# Nanobody designs against Vibrio TusB

The target is the sulfur relay protein TusB from Vibrio.

Target sequence: MLHIIKTIDAIEDSLLFSHLDDQFILVEDAVYGLISQKVLNGPIKDHLDHCYALAQDVQARGLDVQSIFKSQLVDFDAFVGLTEMHIQTMTWE

Starting nanobody, numbered sequentially rather than by an antibody scheme: QVQLQESGGGLVQAGGSLRLSCAASGNSFSTNRMGWYRQAPGKEREFVAAINVFRYANYADSVKGRFTISRDNAKNTVYLQMNSLKPEDTAVYYCASGFDLYWGQGTQVTVSS

Here is the predicted structure of the unmutated complex.
Amino acid sequence: MLHIIKTIDAIEDSLLFSHLDDQFILVEDAVYGLISQKVLNGPIKDHLDHCYALAQDVQARGLDVQSIFKSQLVDFDAFVGLTEMHIQTMTWE
Amino acid sequence: QVQLQESGGGLVQAGGSLRLSCAASGNSFSTNRMGWYRQAPGKEREFVAAINVFRYANYADSVKGRFTISRDNAKNTVYLQMNSLKPEDTAVYYCASGFDLYWGQGTQVTVSS
Repeated sequence: MLHIIKTIDAIEDSLLFSHLDDQFILVEDAVYGLISQKVLNGPIKDHLDHCYALAQDVQARGLDVQSIFKSQLVDFDAFVGLTEMHIQTMTWE
Repeated sequence: QVQLQESGGGLVQAGGSLRLSCAASGNSFSTNRMGWYRQAPGKEREFVAAINVFRYANYADSVKGRFTISRDNAKNTVYLQMNSLKPEDTAVYYCASGFDLYWGQGTQVTVSS
């Protein structure tokens, strides 16, 4: 399942609902989590290898993400690719 | 749980090339970002390169243009092609997943002047 996460407050619930092989994408205001040590050191820490962020939303907010996370910034083509890897999607707000 | 095994290290003259391999086992390789880190004697471990499942890669500034990370999902293997090696590249190279949660044993790369 792909989890599309629109807010920081929704991150924890999406992780609790998730199963093995699920992936996550931060969109809209959820991308602010990438510059929050509280968020990065919280439950998402063990999921960052399969957690992405929409590059457009990061750029629109002027966020300067750490270089080690830059491989997880994806454009719309890669976002479509994530949706094609999974039969189901769930949106969290 | 993931197990990582690096290979391909060795002694090489400055300007030479090496190709490192990392064989991964476990249930996460095809859905995960993979990375390479290195640690020189007396220094902290540093980021070298990472690659996501779509083969988008990023590199530390010190290796851009010289190193190339790649992956073969059918073989569960990540590669690091290292060209134009410098003595400053001498380190133990680690394959990693979970950013820094799971590490291989490391492979020694020594670049002589």

All structures and changes in binding described here were computed, and none was measured.

## Design 1: R33V/G98W

R33V/G98W weakened predicted binding relative to the starting nanobody, which remained the template (the best design so far). Arg33 in CDR1 had lain against target Asp49 and Gln72 and hydrogen-bonded to Ser71 and the backbones of Asp49 and Ile68. The backbone of Gly98 in CDR3 had also bonded to Asp49. Valine cannot make arginine's side-chain bonds, and tryptophan may have crowded the site. The variant could not be placed reliably, and either mutation could have been responsible.

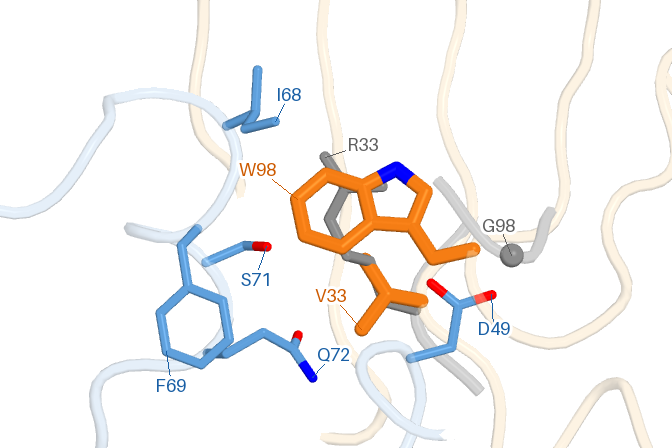
R33V/G98W laid onto the template's pose near target Asp49, Ile68, Ser71 and Gln72, with old side chains gray, new ones orange and target residues blue. Throughout, dashed lines are the polar contacts of just the one model drawn; a bond that most other predictions lack is treated as absent in the text.

## Design 2: N27F/R33H

Predicted binding was weaker with N27F/R33H, and the pair was dropped. Asn27 in CDR1 had only grazed target Leu20, and with no dependable model of the complex, it was unclear whether phenylalanine improved that contact. Histidine at 33 is shorter than arginine and mostly uncharged, so it probably could not bridge to target Ile68 and Ser71.

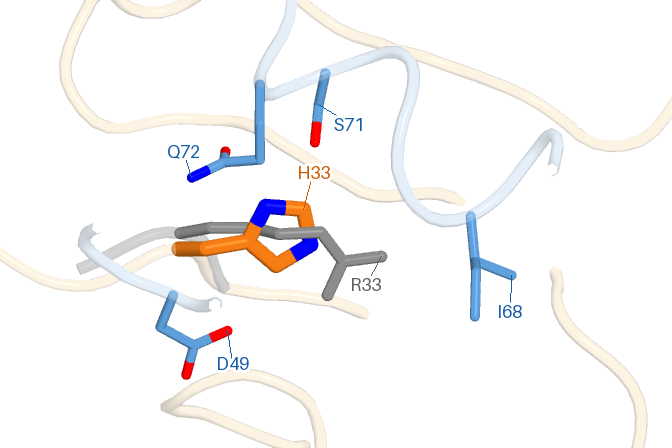
R33H laid onto the template's pose, with target Asp49, Ile68, Ser71 and Gln72.

## Design 3: R33K

R33K alone gave weaker predicted binding and was not kept. The binding mode became uncertain even though lysine preserves the positive charge. This suggested that the site needed arginine's flat guanidinium group, which can donate hydrogen bonds in several directions, here to target Ser71 and the Ile68 backbone.

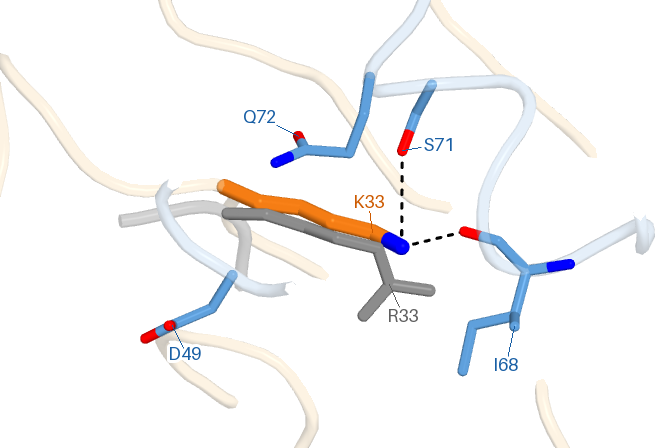
R33K with target Asp49, Ile68, Ser71 and Gln72.

## Design 4: Y56F

With Y56F, predicted binding was weaker, so the template stood. Tyr56 in CDR2 had rested against Ala78 on a target helix. Phenylalanine keeps the ring and loses only the hydroxyl, yet the variant had no well-defined position on the target. That nonpolar contact did not explain the loss.

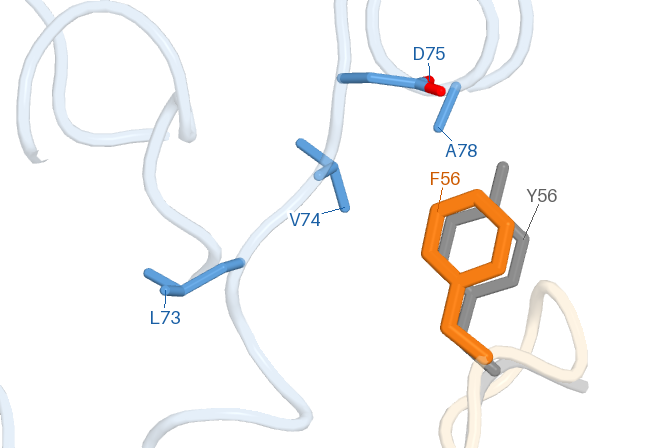
Y56F with target Leu73, Val74, Asp75 and Ala78.

## Design 5: Y56S

Y56S left predicted binding about the same and was not adopted. Serine gave up the contact with target Ala78 and formed no lasting replacement, so the ring appeared dispensable. Tyrosine and serine share a hydroxyl that phenylalanine lacks, which may indicate a preference for polarity here, though the contacts did not establish it.

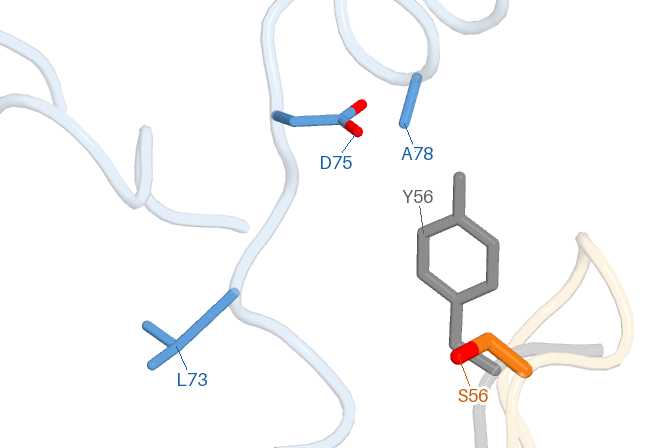
Y56S with target Leu73, Asp75 and Ala78.

## Design 6: R33A/F99R

The R33A/F99R pair lowered predicted binding strength and was set aside. Phe99 in CDR3 had nestled among target Leu48, Asp49, Ile68, Phe69 and Gln72, with its backbone bonded to Asp49. Arginine put a charge into this largely nonpolar pocket, while alanine removed the side-chain bonds of Arg33. Either could explain why no convincing complex emerged.

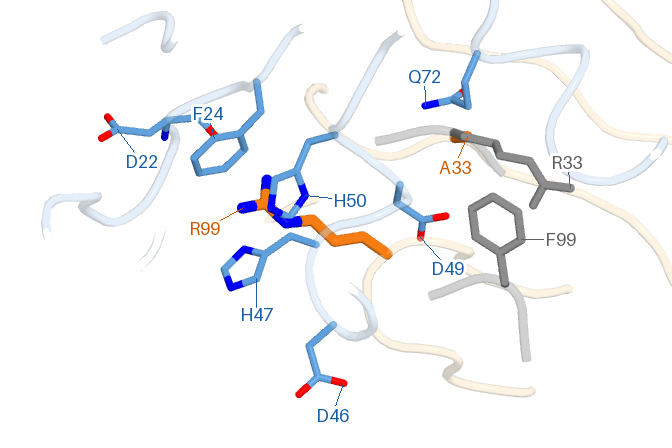
R33A/F99R laid onto the template's pose, with target residues including Asp46, Asp49, His50 and Gln72.

## Design 7: R33K/L101I

Predicted binding weakened with R33K/L101I, leaving the template unchanged. Leu101 in CDR3 had touched target Asp46, but the variant's placement was too uncertain to show what isoleucine did there. Since R33K was already unfavorable alone, the result showed only that L101I did not rescue it.

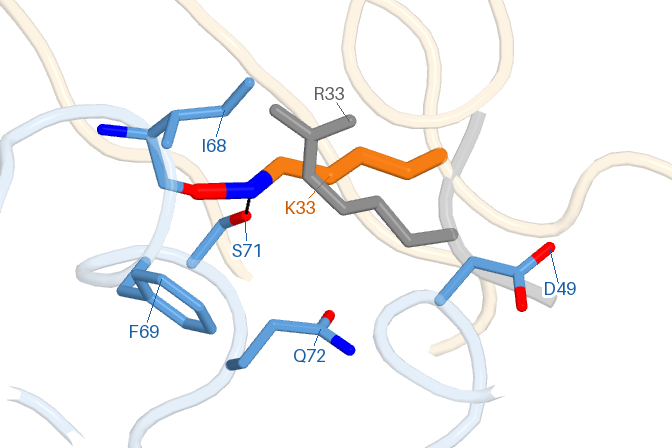
R33K in the double mutant, with target Asp49, Ile68, Phe69, Ser71 and Gln72.

## Design 8: S30R

S30R strengthened predicted binding and became the template. Ser30 in CDR1 had made no consistent contact, whereas arginine came lightly against Asp46 and Asp49 in a target loop. A long, positive side chain plausibly suited these acidic residues.

The surrounding contacts also shifted. Binder Phe29 settled against target Leu20 and His50, and binder Phe54 reached target Tyr52. Binder Thr31 lost its backbone bond to Gln23, and binder Asn32 lost its contact with Asp49 and its bond to His50. The gain may therefore have come partly from a rearranged CDR1.

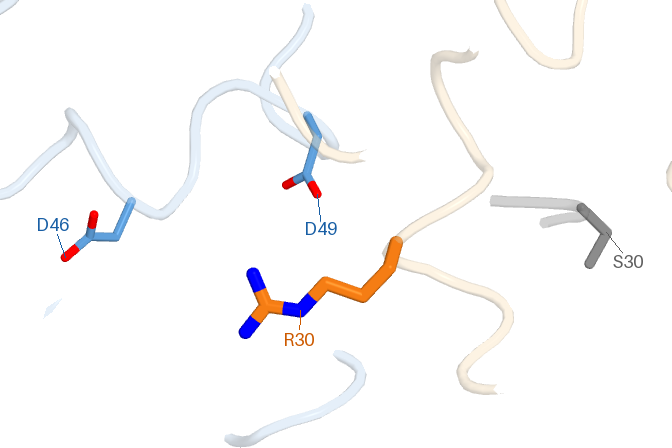
S30R with target Asp46 and Asp49, the previous binder laid onto the new pose.

## Design 9: N58D

Predicted binding was far weaker after N58D, and the S30R template was retained. Asn58 in CDR2 had sat against Lys70 and Ser71 on a target helix, hydrogen-bonding to the Ser71 side chain and the backbones of Ser67 and Ser71. Aspartate is similar in size, but may have placed a negative charge against backbone carbonyl oxygens. The complex could no longer be modelled with confidence, despite the nearby positive Lys70.

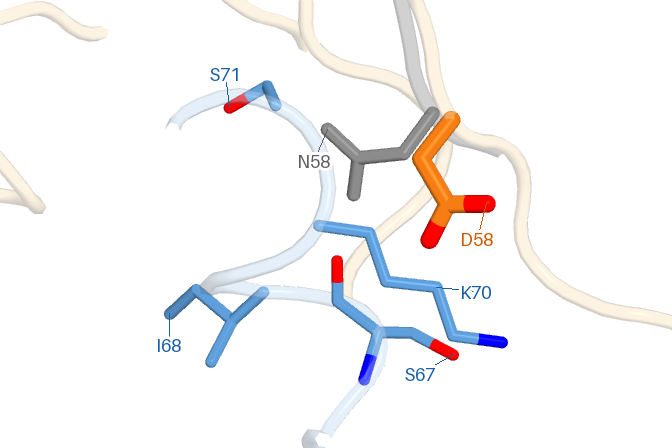
N58D with target Ser67, Ile68, Lys70 and Ser71.

## Design 10: R33I/F54Q

R33I/F54Q made predicted binding much weaker and was discarded. Phe54 in CDR2 had covered a hydrophobic patch formed by target Tyr52, Val74, Ala78, Leu82 and Met85, a poor match for polar glutamine. Isoleucine at 33 could not keep the bonds to target Ile68 and Ser71. No reliable binding mode remained, and the two effects could not be separated.

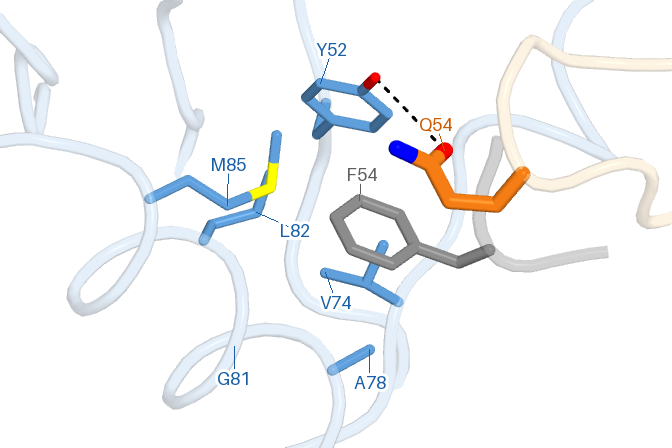
F54Q with target Tyr52, Val74, Ala78, Gly81, Leu82 and Met85.

## Design 11: N58Y/G98W

A large drop in predicted binding followed N58Y/G98W, so neither mutation was carried forward. Tyrosine replaced the amide that had bonded to target Ser67 and Ser71, and tryptophan replaced a glycine that now only brushed target Asp49. Both added bulk close to the target, so crowding at either site could account for the poorly defined complex.

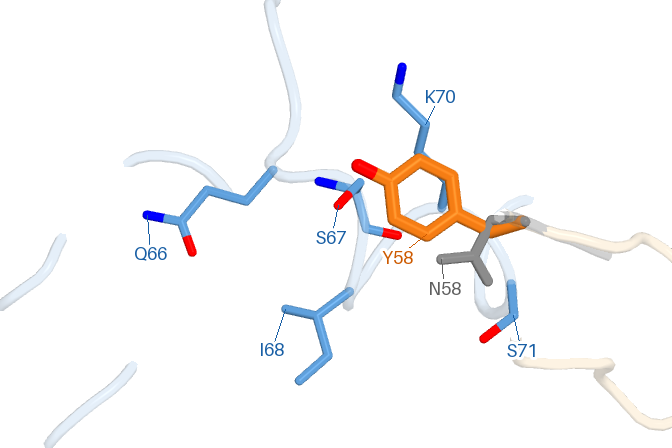
N58Y laid onto the template's pose, with target Gln66, Ser67, Ile68, Lys70 and Ser71.

## Design 12: F29I

With F29I, predicted binding was much weaker, and the template kept its phenylalanine. Phe29 had lain against target Leu20 and His50 since S30R was introduced. Isoleucine is also hydrophobic, but the variant found no clear position on the target. The reach and flat face of the ring probably mattered, either for those contacts or for the shape of CDR1.

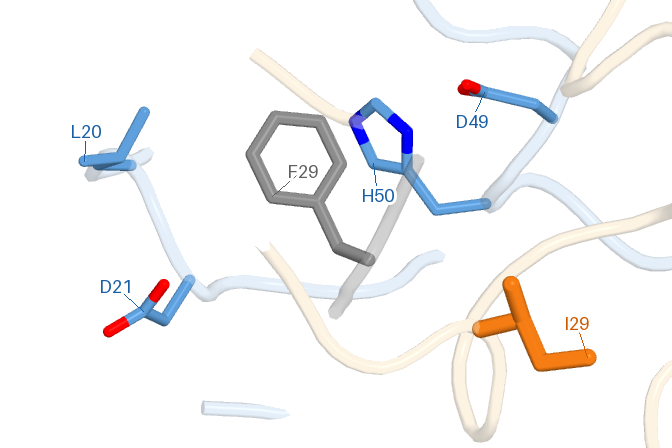
F29I laid onto the template's pose, with target Leu20, Asp21, Asp49 and His50.

## Design 13: N58Y/F99S

N58Y/F99S sharply weakened predicted binding and was not taken further. Serine is too small and polar to fill the space Phe99 had occupied among target Leu48, Ile68 and Phe69. Tyrosine at 58 again brought bulk to the helix around target Ser71. The modelled arrangement was unreliable, and the loss could not be assigned to one mutation.

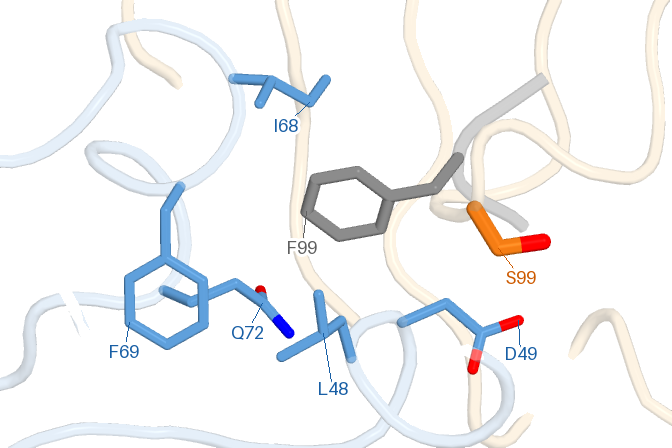
F99S with target Leu48, Asp49, Ile68, Phe69 and Gln72.

## Design 14: N58G/Y59W

Predicted binding was far stronger with N58G/Y59W, and both mutations joined S30R in the template. Glycine gave up the hydrogen bonds of Asn58 and kept only light contact with target Ser67, Lys70 and Ser71. Next to it in CDR2, Trp59 skimmed Ser67 much as tyrosine had, while binder framework Phe47 gained a contact with Ser67.

The bonds of Asn58 were thus not essential in this combination. Removing the side chain may have let the helix sit more comfortably, where aspartate added charge and tyrosine added bulk. However, neither mutation was tested alone, and the contacts did not explain so large a gain.

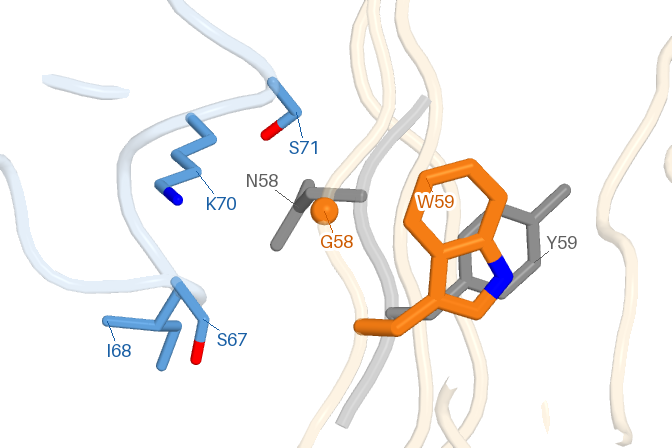
N58G/Y59W with target Ser67, Ile68, Lys70 and Ser71.

## Design 15: T31I/N32Y

T31I/N32Y gave stronger predicted binding and was added to the template. Neither threonine nor isoleucine at 31 held a contact with the target. Asn32 had by then been hydrogen-bonded to target Tyr52, and tyrosine traded that bond for light contacts with Gln23, Asp49, Tyr52 and Met85. Binder Arg33 regained contact with target Gln72, while binder Asn52 lost some contact with Ser71. A ring with a hydroxyl may suit this partly polar surface, although an effect of Ile31 on the loop could not be excluded.

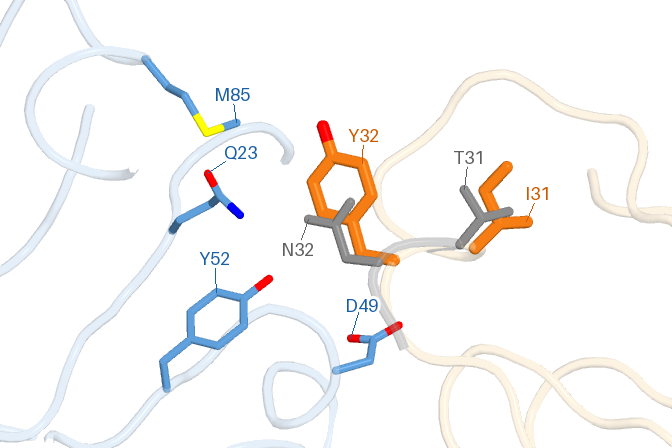
T31I/N32Y with target Gln23, Asp49, Tyr52 and Met85.

## Design 16: R55G/L101S

Predicted binding was weaker for R55G/L101S, and the template was kept. Neither position 55 in CDR2 nor position 101 in CDR3 held a persistent target contact before or after. Binder Arg33 lost its contact with target Gln72, and binder Asn52 recovered its contact with Ser71. The effect was presumably indirect, perhaps through altered loop shape or flexibility.

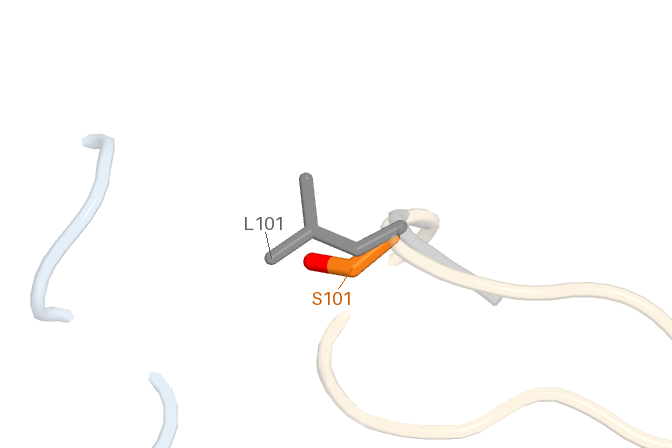
L101S, with no target residue close enough to be drawn.

## The final design

Design 15 was the best overall, carrying S30R/T31I/N32Y/N58G/Y59W. Its predicted binding was far stronger than that of the starting nanobody, and its interface was modelled with confidence.

Final sequence: QVQLQESGGGLVQAGGSLRLSCAASGNSFRIYRMGWYRQAPGKEREFVAAINVFRYAGWADSVKGRFTISRDNAKNTVYLQMNSLKPEDTAVYYCASGFDLYWGQGTQVTVSS

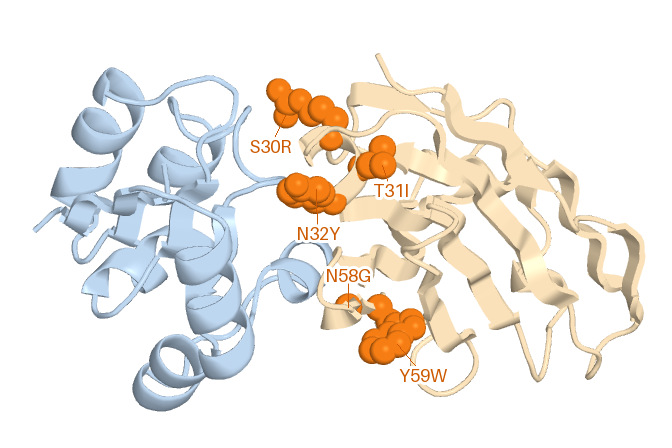
The final complex, with the target pale blue, the binder pale orange and side chains that differ from the start as orange spheres.

## What the predictions favor against TusB

The predictions favored aromatic binder residues on the target's nonpolar patches: Phe29 against Leu20 and His50, Phe54 against Tyr52, Ala78, Leu82 and Met85, and Phe99 among Leu48, Ile68 and Phe69. Only Phe29 was tested alone, so the case for the others rested on contacts and paired mutations. Framework Tyr37 and Phe47 also covered target Ile68.

Arginine was favored at binder positions 30 and 33. In the final model, Arg30 formed a salt bridge with target Asp49 and bonded to the Asp46 backbone. Arg33 bonded to Ser71 and the Ile68 backbone, and every design that replaced it, even with lysine, had weaker predicted binding. Binder Asn52 added a bond to the Ser71 backbone.

Gly58 with Trp59, and Ile31 with Tyr32, were favored as pairs. Binder Tyr56 ended up against target Val74, Asp75 and Ala78, hydrogen-bonded to Asp75, although serine had been tolerated there earlier. Framework Lys64 lay near the like charge of target Lys70, a possible liability that went untested.

The predictions argued against replacing Arg33, and against isoleucine at 29, phenylalanine at 56 and aspartate at 58. On evidence from paired mutations only, they also disfavored bulky rings at 58 and 98, polar or charged residues at 54 and 99, and trimming Arg55 and Leu101 together.